The target is a fluoroacetyl-CoA-specific thioesterase-like domain-containing protein from Actinomycetota.

Target sequence: MTVETGMRGEATLVVTEADTACALGSGDIDVLGTPRLIALCEEATMAALVGSLEANSSSVGMRIRVDHLQPTPVGAQVSAEATLEKIDGRRLTFTVSVSDSGGLVAAGKITRVLIDRDKFMGKCCSTN

Starting nanobody: QVQLVESGGGLVQAGGSLRLSCTASGRTSSIYGMAWFRQAPGKEREFLATVLWKSGKTYYMDSVKGRFTISRDKGKNTVYLQMDSLKPEDTAVYYCTAILEGRPNKLYWGQGTQVTVSS

Predicted complex (target, then binder):
Amino acid sequence: MTVETGMRGEATLVVTEADTACALGSGDIDVLGTPRLIALCEEATMAALVGSLEANSSSVGMRIRVDHLQPTPVGAQVSAEATLEKIDGRRLTFTVSVSDSGGLVAAGKITRVLIDRDKFMGKCCSTN
Amino acid sequence: QVQLVESGGGLVQAGGSLRLSCTASGRTSSIYGMAWFRQAPGKEREFLATVLWKSGKTYYMDSVKGRFTISRDKGKNTVYLQMDSLKPEDTAVYYCTAILEGRPNKLYWGQGTQVTVSS
């Protein structure tokens, strides 16, 4: 499998109360919480990599720079799009955006790091 | 799956009122909430309002707050949109949607009902 710049991924979310800033503890307002929006962007980056990694490989989030520009109410739908912009060794930099029916909701960049599953887990989590 | 059927659309003069209805059938026991969207010709679909099925809590876009009221009748599996003080700008196809428990990434859509507001 090969990872190439220009790969795209998408993810969608219909906002429920569980996704609000209030429910997530990141604020006290009943709109889409920024932590959930960031997770949606990461879902889009993962979707961009589907079928491109070796079986024992994965990726982890490293850097997130996303501006959350517009609120989204419960019941509305948002879509995230990620495009692989740059490959620097194991670092994959994506341009991400999130839109709803009213236009742009968020934009920014996310860096993921390619990892070997067993080596990564070994460093993090000692086995017996 | 759920099927959604809207009704109550039509022609109305500016300043008038209309009440839209949408009845859900099929696997309605898992409805989390129902909502209304609209789409004017040449424009994207616009979210208007949501009602949560269990709590009855409502959420509105600012553009329709005070003029439109969403409500539901759980016994009839029906959501309503009461539209007052209608303006020509409200002319659109109005769509009912449903959100199901366990399927939070998908909206189920009706076929829409036309509302035309004449000046």
């Amino acid at each position: 499998m090969t990872v190439e710049t220009g790969m795209r991924g998408e993810a969608t979310l219909v906002v429920t109360e569980a996704d609000t800033a209030c429910a997530l503890g990141s604020g006290d307002i009943d709109v889409l919480g920024t932590p959930r929006l960031i997770a949606l962007c990461e879902e889009a980056t993962m979707a961009a990599l589907v079928g491109s990694l070796e079986a024992n490989s994965s990726s982890v989030g490293m850097r997130i720079r996303v501006d959350h520009l517009q609120p989204t109410p419960v019941g509305a739908q948002v879509s995230a799009e990620a495009t692989l912009e740059k490959i620097d060794g194991r670092r994959l930099t994506f341009t991400v955006s999130v839109s709803d029916s009213g236009g742009l909701v968020a934009a920014g960049k996310i860096t993921r790091v390619l990892i070997d599953r067993d080596k990564f887990m070994g460093k993090c989590c000692s086995t017996n | 799956q759920v099927q959604l059927v809207e009704s109550g659309g039509g022609l109305v003069q500016a300043g008038g009122s209309l009440r839209l209805s949408c009845t859900a059938s099929g696997r309605t026991s898992s409805i989390y909430g129902m909502a209304w969207f609209r789409q004017a010709p040449g424009k994207e679909r616009e979210f208007l309002a949501t009602v949560l099925w269990k709590s009855g809590k409502t959420y509105y876009m600012d553009s329709v707050k005070g003029r439109f009221t969403i409500s539901r009748d759980k016994g009839k599996n029906t959501v309503y949109l009461q539209m007052d003080s209608l303006k020509p700008e409200d002319t659109a196809v109005y769509y009912c949607t449903a959100i199901l428990e366990g399927r939070p990434n998908k909206l189920y859509w009706g076929q829409g009902t036309q509302v035309t507001v004449s000046s």

Every structure and every effect on binding described here is predicted by computation, and none has been measured.

## Design 1: Y32H+T50F+K57N

Three binder residues change, numbered sequentially along the chain. Y32 in CDR1 rests against target T16 and hydrogen-bonds to the backbone of target E17. In CDR2, T50 hydrogen-bonds to the backbone of target V74 and touches target G75, while K57 forms salt bridges with target E17 and D30.

Predicted affinity falls sharply, and the nanobody cannot be placed reliably on the target. Each edit puts a polar interaction at risk, but their effects cannot be separated. The starting sequence stays.

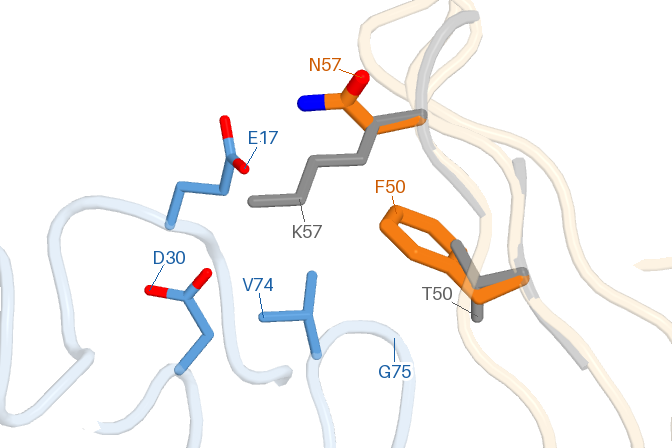
T50F and K57N overlaid on the earlier pose, with old side chains in gray, new ones in orange, and target E17, D30, V74 and G75 in blue. Only one of the repeated predictions is pictured each time, with dashes for its possible hydrogen bonds; only those that persist from model to model count as bonds in the text.

## Design 2: I99Y

Binder I99, in CDR3, makes a hydrophobic contact with target V14. With tyrosine here, predicted affinity rises, making this the best design so far.

Y99 keeps the contact with target V14 and also reaches T16 and G75. Nearby, binder T50 trades its hydrogen bond to the backbone of target V74 for packing against that residue. The gain probably comes from the larger, flat ring covering more of the target's strand surface. I99Y is carried forward.

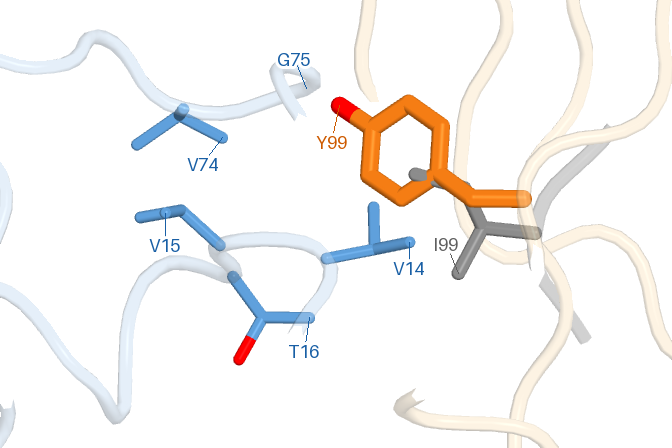
I99Y beside target V14, V15, T16, V74 and G75.

## Design 3: Y32E

Glutamate replaces the CDR1 tyrosine that touches target T16 and hydrogen-bonds to the backbone of target E17. The result is a large fall in predicted affinity.

Binder E32 still touches target T16, but the hydrogen bond is gone. The edit also removes a ring and brings a negative charge close to target E17, so repulsion may add to the cost.

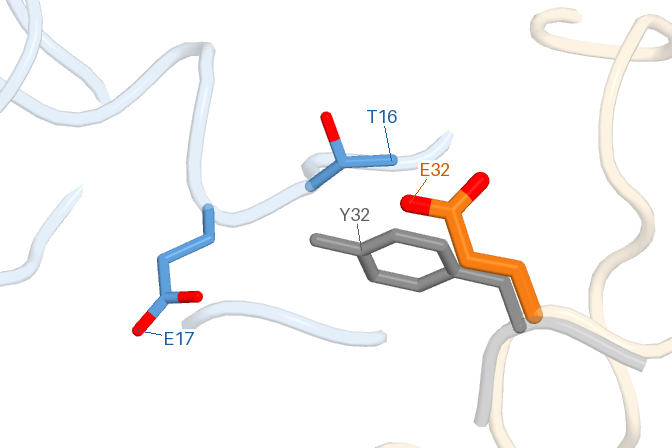
Y32E with target T16 and E17.

## Design 4: L107Q

In the best design so far, CDR3 residue L107 lies against target V14 and Q77, and its backbone hydrogen-bonds to that glutamine. Predicted affinity falls steeply with the edit.

No dependable bound structure emerges. Glutamine could in principle keep a backbone hydrogen bond, so the likelier problem is a polar amide where leucine covers a hydrophobic valine.

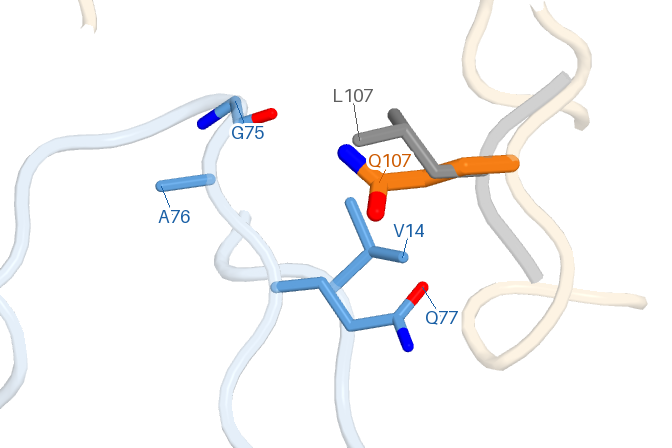
L107Q superimposed on the earlier pose, near target V14, G75, A76 and Q77.

## Design 5: Y59L

Binder Y59, in CDR2, hydrogen-bonds to target E17 and nestles against target E17, D30 and V74. Swapping it for leucine makes predicted affinity fall a long way.

The binding geometry becomes too uncertain to read new contacts. Leucine is hydrophobic but has neither the hydroxyl nor the flat ring, and this partly acidic, partly nonpolar site plausibly uses both.

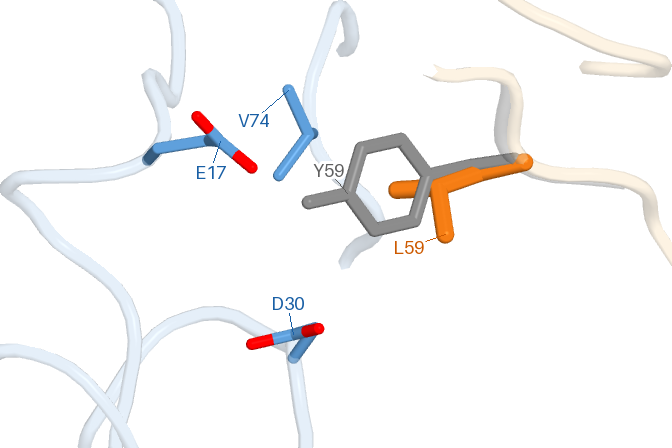
Y59L laid onto the earlier pose, with target E17, D30 and V74.

## Design 6: Y59R+Y99F+L107P

These edits replace binder Y59 (against target E17, D30 and V74), Y99 (against target V14, T16 and G75) and L107 (against target V14 and Q77). Predicted affinity falls far below that of the best design so far.

The model settles on no clear complex. Proline lacks an amide hydrogen and restricts the backbone, which could disturb the hydrogen bond to target Q77. With both tyrosines changing too, this design cannot show whether binder Y99 needs its hydroxyl.

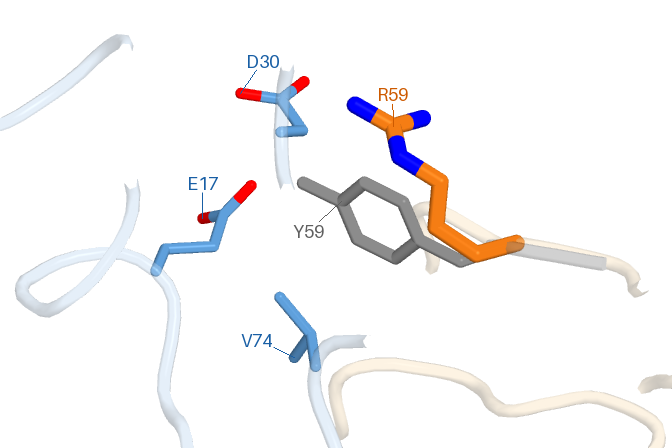
Y59R overlaid on the earlier pose, beside target E17, D30 and V74.

## Design 7: Y59H

Histidine takes the place of the binder tyrosine that hydrogen-bonds to target E17 and touches target D30 and V74. Predicted affinity falls heavily, leaving the bound arrangement unresolved.

Histidine is aromatic and can donate a hydrogen bond, but it is shorter and more polar. It may be unable to reach target E17 while also covering V74.

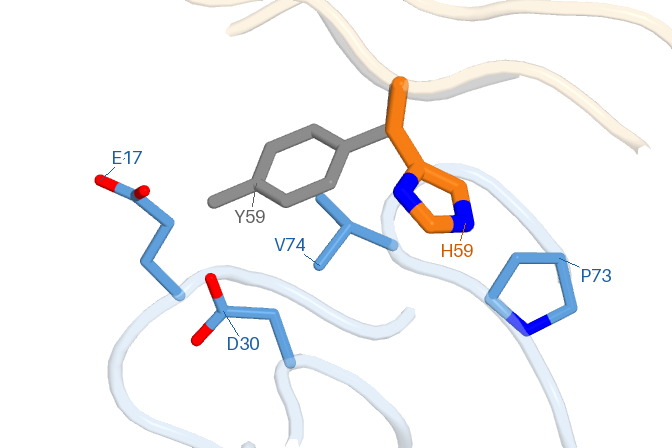
Y59H placed on the earlier pose, with target E17, D30, P73 and V74.

## Design 8: Y32D

This edit puts aspartate in place of binder Y32, which contacts target T16 and the backbone of target E17. There is a steep fall in predicted affinity, and no new contacts can be trusted.

Both acidic replacements at this position now fare poorly. That fits either a need for tyrosine's ring and reach or a penalty for negative charge beside target E17.

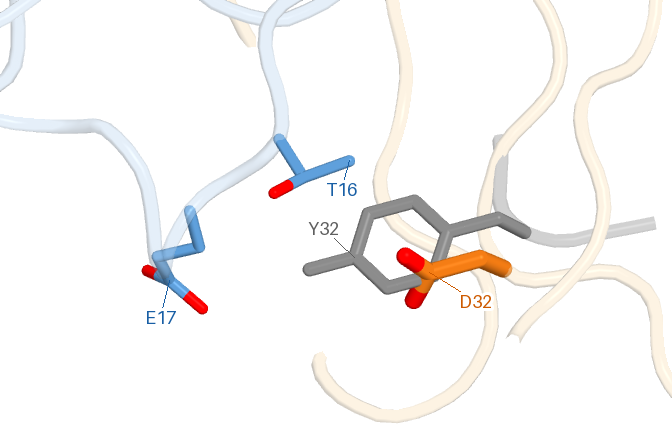
Y32D next to target T16 and E17.

## Design 9: T50M

In the best design so far, binder T50 sits against target V74. Methionine brings a large fall in predicted affinity.

With no reliable placement, the contacts cannot explain why. One possibility is that the space fits a short, branched threonine, and a longer side chain pushes the surfaces apart.

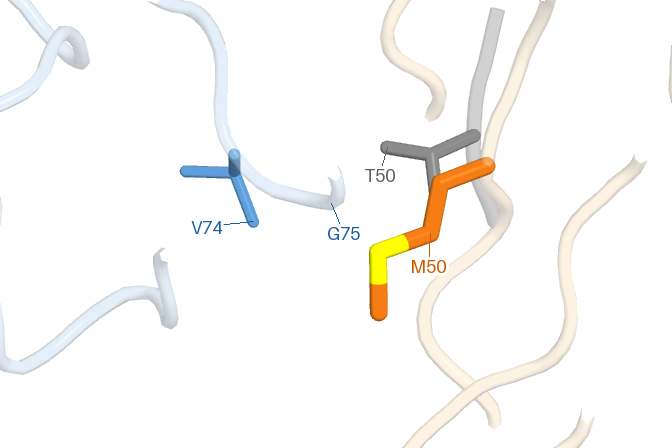
T50M with target V74 and G75.

## Design 10: Y59K

Lysine replaces binder Y59 next to target V74 and the two target acids, E17 and D30. Predicted affinity falls sharply.

A positive charge looks complementary here, yet no well-defined complex forms in the model. A possible salt bridge from a flexible chain apparently does not make up for the ring's packing and its precisely placed hydroxyl.

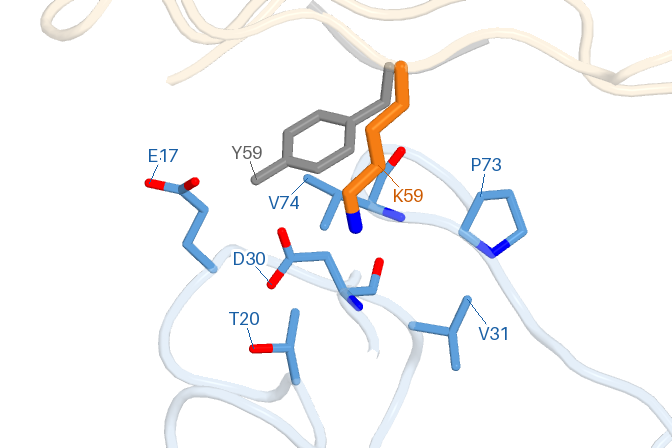
Y59K superimposed on the earlier pose, among target E17, T20, D30, V31, P73 and V74.

## Design 11: L52F

Binder L52, in CDR2, leans against target E17. With phenylalanine in its place, predicted affinity falls by a wide margin.

The nanobody's position is left uncertain. Target E17 is already surrounded by binder Y32, K57 and Y59, so a bulky ring could crowd their interactions.

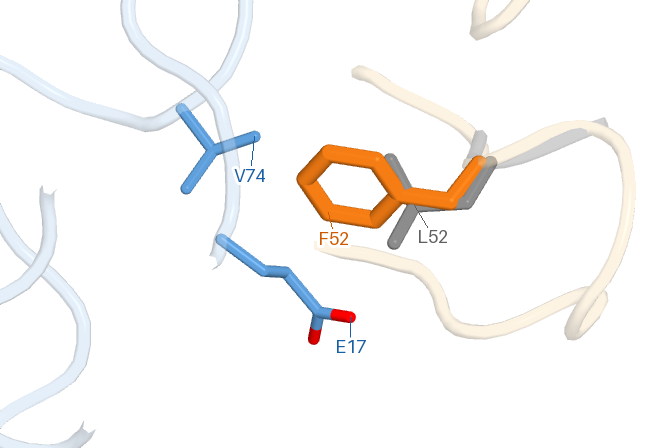
L52F laid onto the earlier pose, near target E17 and V74.

## Design 12: T50W+Y59N+L107Y

Before these edits, binder T50 touches target V74, binder Y59 hydrogen-bonds to target E17, and binder L107 covers target V14 and Q77. The combination causes a large fall in predicted affinity and yields no trustworthy structure.

Tryptophan may be too big, as suspected for methionine, and asparagine removes a ring that already appears important. No single edit can be assigned the loss.

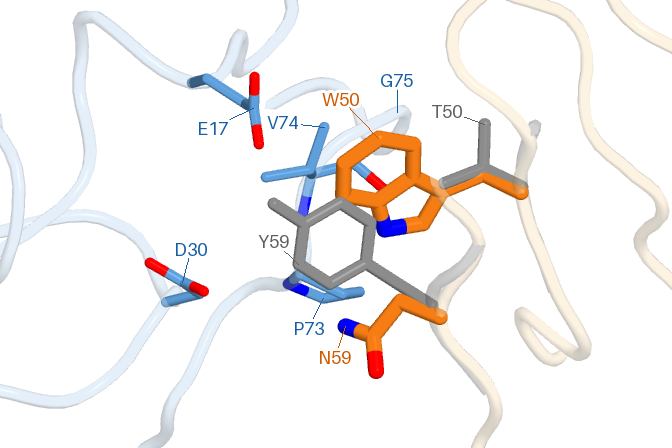
Y59N and T50W overlaid on the earlier pose, with target E17, D30, P73, V74 and G75.

## Design 13: L52I+K57R+K106S

In CDR2, L52 contacts target E17, and K57 pairs with target E17 and D30. In CDR3, K106 only grazes target V14 and Q77. Predicted affinity rises, and all three edits are carried forward in the new best design so far.

Binder I52 still contacts target E17, R57 keeps the salt bridge to target E17 but loses the one to D30, and binder S106 remains peripheral. These contacts do not explain the gain. A better fit around target E17 is possible, as is a benefit from removing a flexible lysine at the rim, but none of the edits is tested alone.

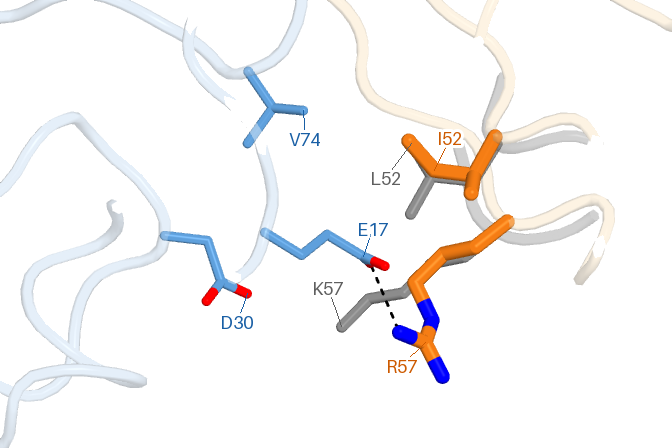
K57R and L52I beside target E17, D30 and V74.

## Design 14: Y59R

Arginine is now the only edit, replacing the binder tyrosine that still hydrogen-bonds to target E17 and touches target D30 and V74. Predicted affinity falls steeply against the best design so far, with no clear binding mode.

Even a planar, positively charged hydrogen-bond donor does not substitute. Together with leucine, histidine and lysine, this suggests that the site depends on tyrosine's particular shape and hydroxyl position.

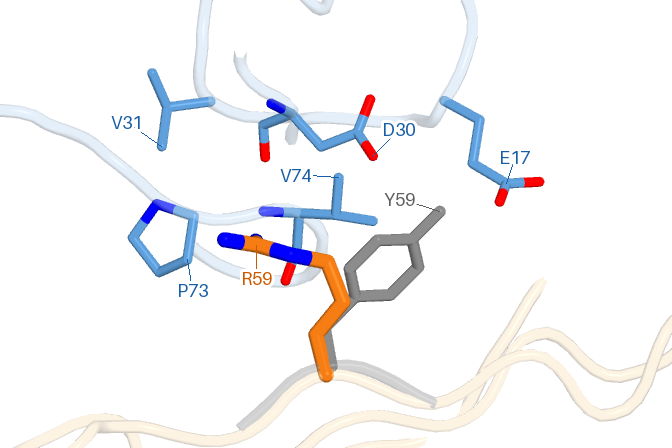
Y59R placed on the earlier pose, among target E17, D30, V31, P73 and V74.

## Design 15: Y99R+S106R+L107Y

All three edits lie in CDR3. Y99 spans target V14, T16 and G75, S106 brushes target V14 and Q77, and L107 presses against that same pair. The fall in predicted affinity is large.

The complex is too uncertain to inspect. Changing two residues that cover target V14 may spoil the hydrophobic packing, though the two added charges could also contribute.

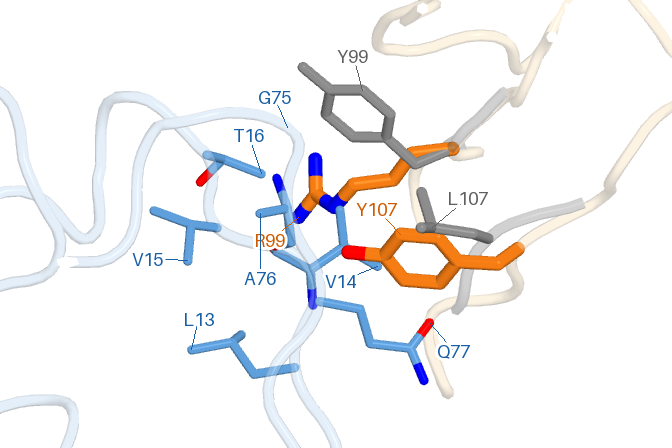
Y99R and L107Y superimposed on the earlier pose, with target residues including V14, T16, G75 and Q77.

## Design 16: R103L+N105K+L107F

In CDR3, R103 touches target L13 and forms a salt bridge with target D19, while lying near the like charge of target R36. Binder N105 contacts target V14 and hydrogen-bonds to its backbone, and binder L107 meets target V14 and Q77. Predicted affinity falls heavily.

No reliable arrangement is found. Any relief from repulsion by target R36 is presumably outweighed by the lost salt bridge, a disturbed hydrogen bond or the extra bulk of phenylalanine.

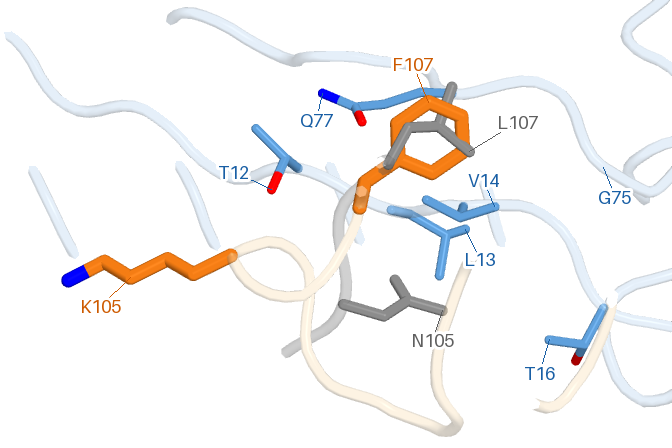
N105K and L107F laid onto the earlier pose, near target T12, L13, V14, T16, G75 and Q77.

## Design 17: Y59S+Y99H+N105V

Binder Y59 hydrogen-bonds to target E17, Y99 lies across target V14, T16 and G75, and binder N105 hydrogen-bonds to the backbone of target V14. With all three replaced, predicted affinity falls sharply, and the binding mode is unresolved.

Both tyrosines shrink, and valine has no side-chain group for hydrogen bonding. Lost packing and lost hydrogen bonds are plausible causes, in unknown proportions.

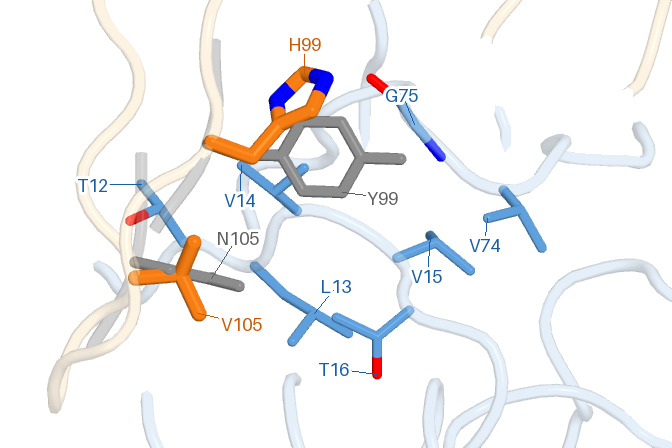
N105V and Y99H overlaid on the earlier pose, with target residues including L13, V14, T16 and G75.

## What the predictions favor

The best design overall is design 13, which carries L52I+K57R+I99Y+K106S. Its predicted affinity is far above that of the start, although confidence in the modelled interface is only moderate.

Final nanobody: QVQLVESGGGLVQAGGSLRLSCTASGRTSSIYGMAWFRQAPGKEREFLATVIWKSGRTYYMDSVKGRFTISRDKGKNTVYLQMDSLKPEDTAVYYCTAYLEGRPNSLYWGQGTQVTVSS

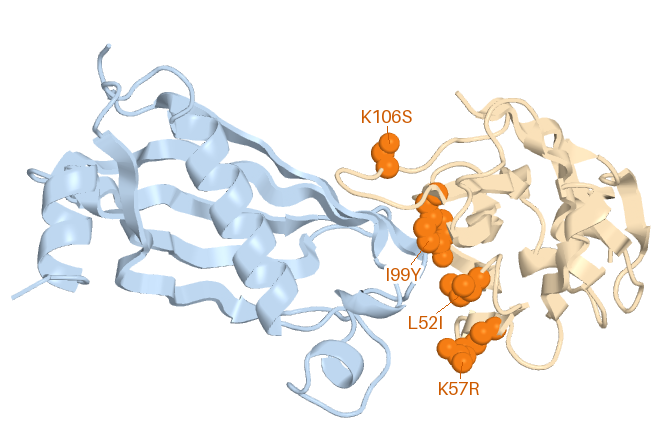
The whole final complex, with the target in pale blue, the binder in pale orange and side chains that differ from the start as orange spheres.

The predictions favor a binder that surrounds target E17. Binder Y32 hydrogen-bonds to its backbone, Y59 adds another hydrogen bond, I52 supplies aliphatic packing and R57 supplies the opposite charge. The case for tyrosine at binder position 59 is the best supported, since every replacement tried lowers predicted affinity greatly.

Around target V14, they favor tyrosine over isoleucine at binder position 99, and leucine over glutamine at 107. Binder R103 and N105 add a salt bridge to target D19 and a hydrogen bond to the target backbone, though neither is tested alone. The target stretch from P73 to A76 is covered by the binder's compact T50 and by framework F47, which is never edited.

The edits to avoid, by these predictions, are acids at binder position 32, larger side chains at 50 or 52, a polar amide at 107, and trading Y59 for a positive charge just because the target is acidic nearby.